# A nanobody against the sheet of a Subtercola dehydrogenase

A glutamate places its negative charge beside valines and alanines on a beta sheet of the target, 3-hydroxyacyl-CoA dehydrogenase from Subtercola. The binder is a nanobody modelled against this sheet. All structures and binding effects described here come from computation, and none from an experiment.

The target sequence, which may be one domain of the protein: MEPRVSEPHDTEPQGILESLTLSVLEVLAGVRDLDQMARWVSEDVYRHLMQRVVLSARARQVKGERFIRPTFTIGRTVHSEPAPGIIEGVVIVHGKARTRAVALRLERLESRWRASAINVL

The starting nanobody: QLQLVESGGGLVQAGGSLRLSCTASGSIDAMGWFRQGPGKEREFVAVILLADDETYYVDSVKGRFTISRDNAKNTLYLQMNSLKSEDTAVYYCAAFNFVSGKAAYWGKGTRVTVSS

This is the structural model for those sequences.
């Protein structure tokens, strides 16, 4: 199963922010392996996402919920470039029951962007 | 330690207005408003990025709510006009930094009740 993060030629901040956001939400929902994101996120982000994956899986077990494939729709992305090679953005995501926000920081690494912060709000 | 204190909630009739305030005690990169209606999960309402004042609103409040801030007072506002019964919720101020390992900071919330 291949990662659903941005393609190698995608250098536009909005597209990268949105692709990473969908991938993170799929990981937290249990339908994408976190390992698929390893090259697109910093070690700190990877560790924090792992903690969130454990908590999300535990929450599903406690509720006794059936397997439900999540549906996420990107609403809007707000972003700025506070410094060269740094993008800060908030991606708005419409889920089935509610609208959520995901805050991301991207750092330019050679010819690619890598997330140095991801906060699912 | 960052502290957030919301105020301005109350009881209002449909079509009315309220202005919520949130005072922060520290440095932050972005602030926003979220709300939790009865029996629902907390949901996004509005956000402002403090680097350039970019804003975004959930569609259900667009055109009715305005987020703004006063840097001198380190205060975030939410002007809520044309209130509807479905806007009834506890409103939370949130502040966050784009730094890995830091959780968002949340206020205790302020209750808004819109009677029909």
């Amino acid at each position: 199963m291949e990662p659903r993060v941005s393609e190698p030629h995608d250098t536009e901040p909005q597209g990268i922010l949105e692709s990473l956001t969908l991938s993170v939400l799929e990981v937290l929902a249990g339908v994408r392996d976190l390992d698929q994101m390893a090259r697109w996120v910093s070690e700190d982000v990877y560790r924090h996402l792992m903690q969130r994956v454990v908590l999300s899986a535990r929450a599903r077990q406690v509720k006794g919920e059936r397997f439900i494939r999540p549906t996420f729709t990107i609403g809007r992305t707000v972003h700025s470039e506070p410094a060269p090679g740094i993008i800060e953005g908030v991606v708005i995501v419409h889920g089935k029951a509610r609208t959520r926000a995901v805050a991301l920081r991207l750092e330019r690494l050679e010819s690619r962007w890598r997330a140095s912060a991801i906060n699912v709000l | 330690q960052l502290q957030l204190v919301e105020s301005g909630g109350g009881l209002v009739q449909a079509g009315g207005s309220l202005r919520l305030s949130c005072t922060a005690s520290g440095s932050i990169d972005a602030m926003g408003w979220f709300r939790q209606g009865p029996g629902k999960e907390r949901e996004f309402v509005a956000v402002i990025l403090l680097a350039d004042d970019e804003t975004y609103y959930v569609d259900s409040v667009k055109g009715r709510f305005t987020i703004s801030r006063d840097n001198a007072k380190n205060t975030l506002y939410l002007q809520m006009n044309s209130l509807k019964s479905e806007d009834t919720a506890v409103y939370y101020c949130a502040a966050f930094n784009f730094v890995s390992g830091k959780a968002a900071y949340w206020g205790k919330g302020t209750r808004v009740t819109v009677s029909s």

Numbering runs sequentially along each chain, without an antibody scheme. The glutamate is target E88. At the start, binder F98 lies against it, F96 covers target V90, A103 and L121, and binder F44 pairs its backbone with target T99. Each variant is made from the working design, the best so far, and every change is in the binder.

## The rim of the interface

What does A to K at position 103 do? Predicted binding stays about the same. The alanine has no steady partner, and the longer lysine only grazes target N119, so the working design keeps alanine.

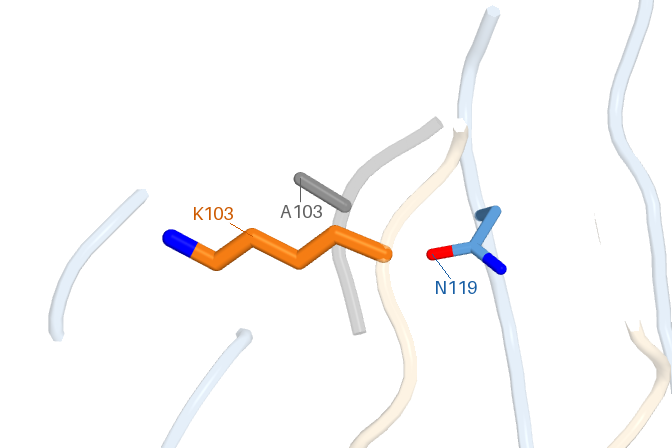
A to K at binder position 103 beside target N119, with the old side chain gray, the new one orange and the target blue. In every panel, a dashed line is a polar contact in that particular model; the text counts only contacts that most of the models share.

How does E to W at position 54 fare together with S to Y at position 100? The variant is about level by the score and is set aside. W54 keeps the glutamate's contact with target V78 and adds R76. Binder S100 brushes target D44, V45, S116 and A117, whereas Y100 finds no stable contact. The changes may each be neutral, or they may cancel.

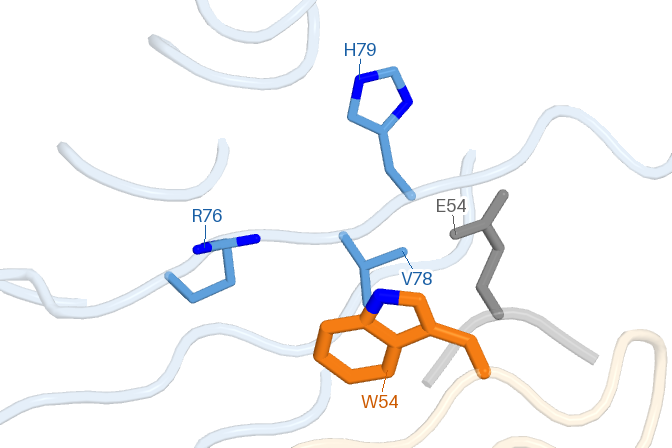
E to W at position 54, with target R76, V78 and H79.

## Aromatic contacts on the sheet

What follows from F to L at position 98? Computed binding goes down sharply. The phenylalanine rests on target E88, A103, L104 and R105, but with leucine the nanobody cannot be placed reliably. Leucine is also hydrophobic, which suggests that the ring's size or flat shape matters.

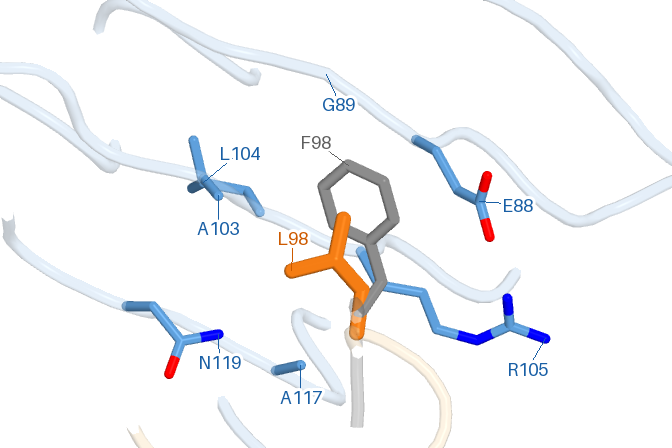
F to L at position 98, with target E88, A103, L104 and R105 among the residues shown.

And F to Q at position 98? This is a large predicted loss, and F98 stays. The ring's contacts give way to an uncertain binding arrangement. A flexible, polar amide is probably a poor substitute for a broad aromatic face.

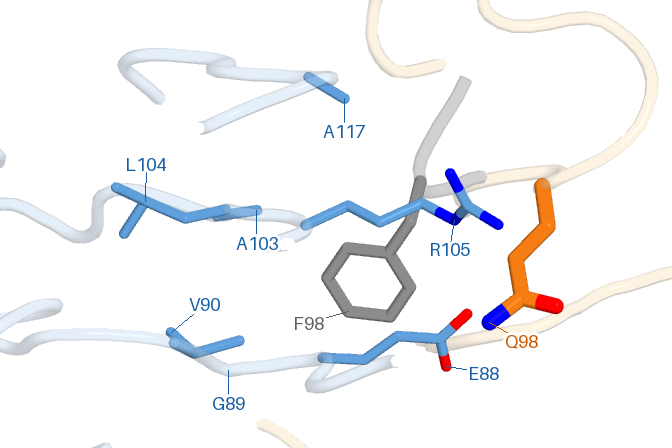
F to Q at position 98, laid onto the earlier design's pose near target E88, A103, L104 and R105.

Does Y to W at position 56 make a difference? Computed binding hardly moves, so tyrosine remains. Both rings lie against target R76, V78 and I92, and the larger one finds no new partner.

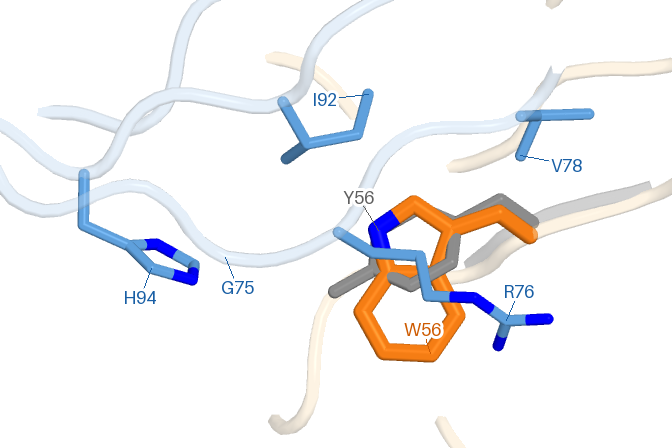
Y to W at position 56, with target R76, V78 and I92.

What happens with Y to S at position 56 plus F to D at position 98? Predicted binding is far weaker, and neither change is kept. Both rings are removed from the sheet, and no dependable pose emerges. Aspartate might be repelled by target E88. The other replacements of binder F98 suggest that losing this ring is enough, but the serine's share cannot be separated.

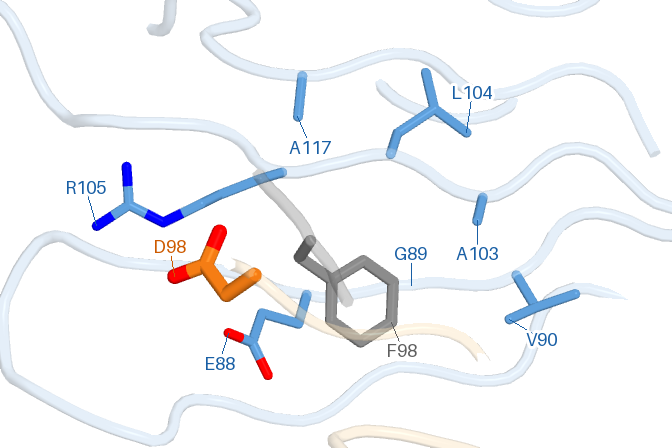
F to D at position 98, laid onto the earlier design's pose near target E88, A103, L104 and R105.

## Around target H79 and S80

What is the effect of D to N at position 52? Computed binding goes up, and N52 enters the working design. The aspartate only skims target H79 and S80, while asparagine hydrogen bonds to the H79 backbone and settles against S80. Its amide can donate a hydrogen bond, which a charged carboxylate cannot, and that plausibly explains the gain. Binder D29 also comes to rest against target E88.

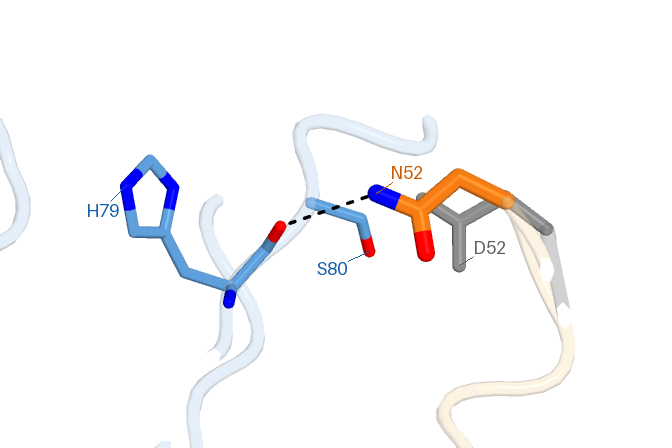
D to N at position 52, with target H79 and S80.

How about N to Y at position 52 with A to L at position 104? The variant is far inferior by the score and is dropped. Y52 still meets target S80 but lacks the bond to H79. Binder L104 presses on target N119 and L121, which alanine scarcely reaches. Elsewhere, binder D29 loses its packing against target E88, binder F96 leaves target V90, and binder S100 loses a hydrogen bond to the target S116 backbone. Either change, or both, could be responsible.

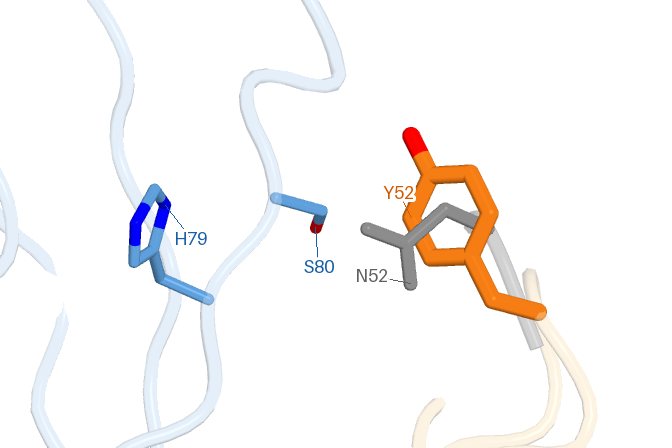
N to Y at position 52, with target H79 and S80.

## Between target N119 and E88

What comes of K to N at position 102? There is no clear predicted gain or loss, and lysine stays. K102 bonds through its backbone to target N119, whereas N102 bonds to the backbones of target D44 and I118 and leans on H48. Binder A103 picks up a backbone bond to target N119. Meanwhile, binder F98 parts from target G89 and binder S100 loses its bond to target S116, so the exchange may simply balance.

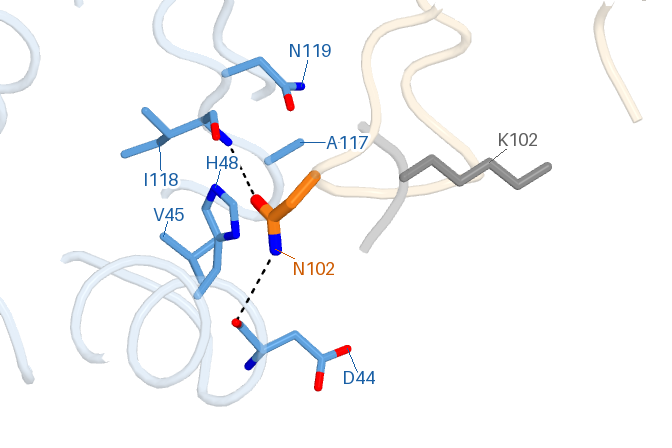
K to N at position 102, with the old binder laid onto the new pose near target D44, H48, I118 and N119.

Does D to N at position 29 matter? Predicted binding is essentially unchanged, and D29 is retained. The aspartate sits against target E88, like charge beside like charge. Asparagine keeps the contact, removes that pairing and adds a hydrogen bond. Binder A104 also gains contact with target L121, while binder S100 loses its bond to target S116. The contacts do not clearly explain why this attractive chemistry earns nothing.

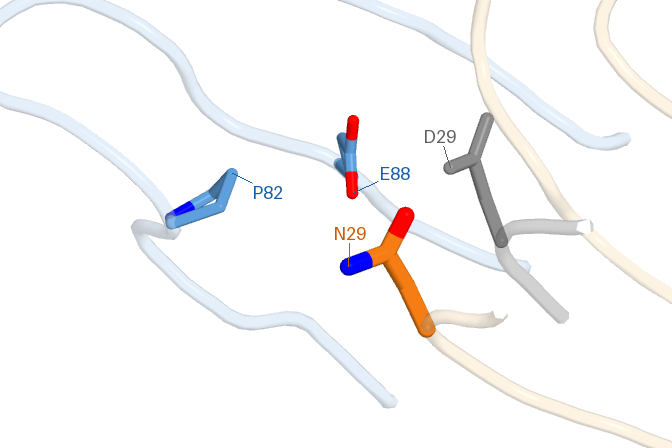
D to N at position 29, with target P82 and E88.

What does F to V at position 96 bring? It brings a large predicted gain, and V96 is carried forward. Phenylalanine touches target V90, A103 and L121, while valine keeps A103 and L121 and trades V90 for N119. Binder D29 and F98 lose their packing against target E88 and G89 respectively, and the bond from binder S100 to target S116 goes too. A compact, strand-favoring side chain may let the surfaces seat better, though the contacts alone do not account for so large an effect.

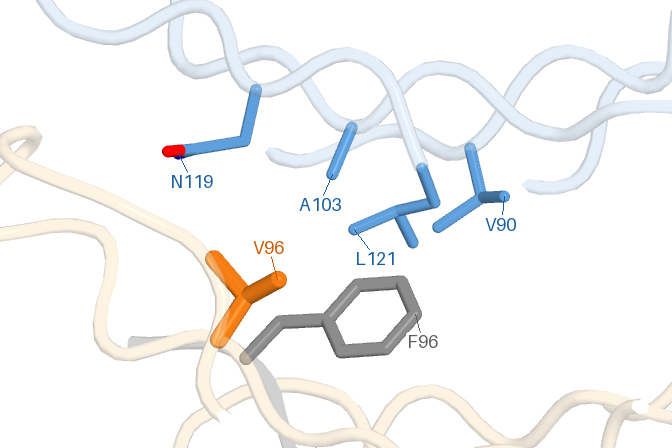
F to V at position 96, with target V90, A103, N119 and L121.

## The flanks of the sheet

How does Y to K at position 56 turn out? Computed binding holds about steady, and tyrosine is kept. In the working design Y56 contacts target R76 and I92, while lysine lies along target R76 and V78. Binder V58 gains contact with target T99, and binder E54 loses a salt bridge to target R76. Since tryptophan is also tolerated, a long side chain may suffice here.

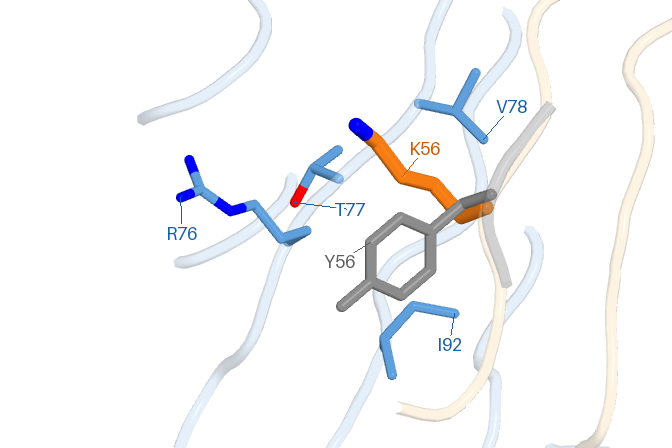
Y to K at position 56, with target R76, T77, V78 and I92.

With V96 in place, what does K to N at position 102 do? The variant roughly ties with the working design by the score and is not adopted. Lysine now only brushes target H48 and N119. Asparagine rests on target H48 and bonds to the I118 backbone, perhaps merely replacing bonds these groups would make with water.

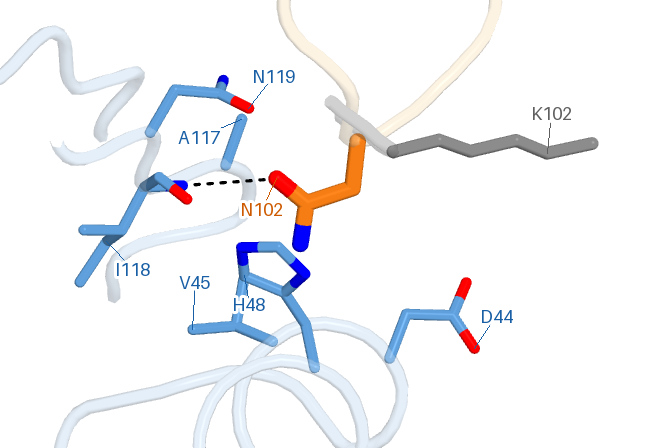
K to N at position 102, with target D44, H48, I118 and N119.

What about A to I at position 104? Predicted binding is weaker, so alanine stays. Isoleucine turns a glancing contact with target N119 and L121 into a full one, and binder D29 again rests against target E88. Added bulk here may disturb how the rest of the nanobody sits, an inference that also fits the earlier variant with leucine at this position.

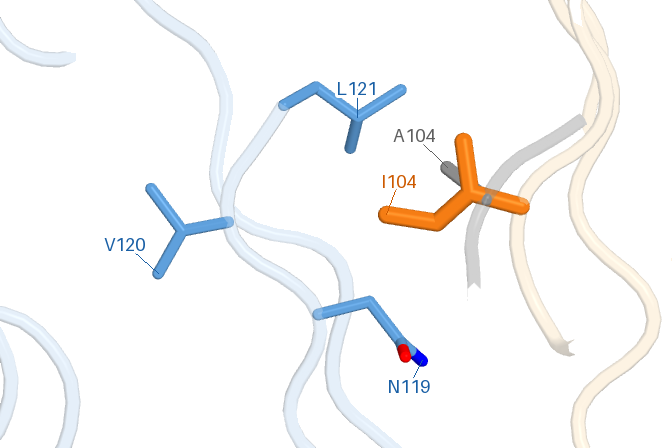
A to I at position 104, with target N119, V120 and L121.

## The binder's first and second loops

What results from A to V at position 30 with A to S at position 51? The variant is superior by the score, and both changes join the working design. V30 fits against target V90, which alanine hardly reaches. Binder A51 lightly touches target S80, P82 and E88, whereas serine's hydroxyl hydrogen bonds to S80 and E88. Binder L49 also gains target E88, and binder F98 gains target A117. Each change suits its surroundings, but neither can be credited alone.

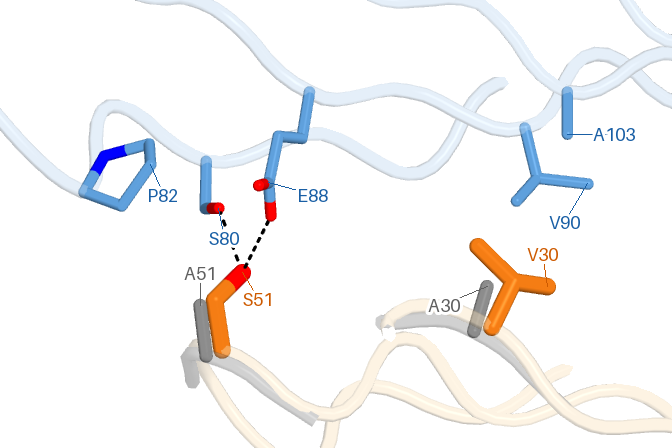
A to S at position 51 and A to V at position 30, with target S80, P82, E88 and V90.

Does I to T at position 28 have an effect? Computed binding is much the same, and isoleucine remains. Neither side chain makes steady contact with the target, which probably explains the indifference.

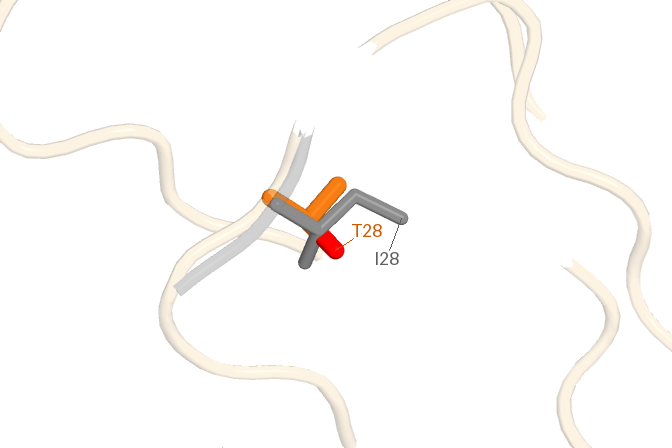
I to T at position 28, with no target residue close enough to be drawn.

## The whole interface

The best design carries A to V at position 30, A to S at position 51, D to N at position 52 and F to V at position 96. Its predicted binding is far stronger than that of the start, and its interface is modelled with confidence.

Its sequence: QLQLVESGGGLVQAGGSLRLSCTASGSIDVMGWFRQGPGKEREFVAVILLSNDETYYVDSVKGRFTISRDNAKNTLYLQMNSLKSEDTAVYYCAAVNFVSGKAAYWGKGTRVTVSS

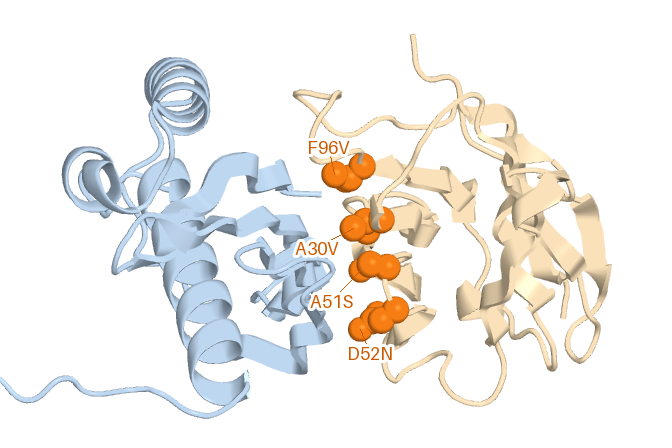
The final complex, with the target pale blue, the binder pale orange and the side chains that differ from the start as orange spheres.

The predictions favor phenylalanine at binder position 98, spread over target E88, A103, L104, R105 and A117. Nearby they prefer compact side chains, valine at 96 and alanine at 104, facing target N119 and L121. They favor an amide at 52 for the target H79 backbone and, as a pair, valine at 30 for target V90 with serine at 51 for target S80 and E88.

Several other contacts persist but go untested. Binder F34, F44 and L49 supply hydrophobic surface against the sheet, while binder E41 and R42 hold target R98 through a salt bridge and a backbone bond. Binder position 56 accepts tyrosine, tryptophan or lysine, and the changes tried at 28, 29, 102 and 103 make little computed difference.

The predictions argue against removing the ring at 98 or adding bulk at 104, whether alone or alongside a tyrosine at 52. On this target they appear to reward side chains sized to their places more reliably than added contacts.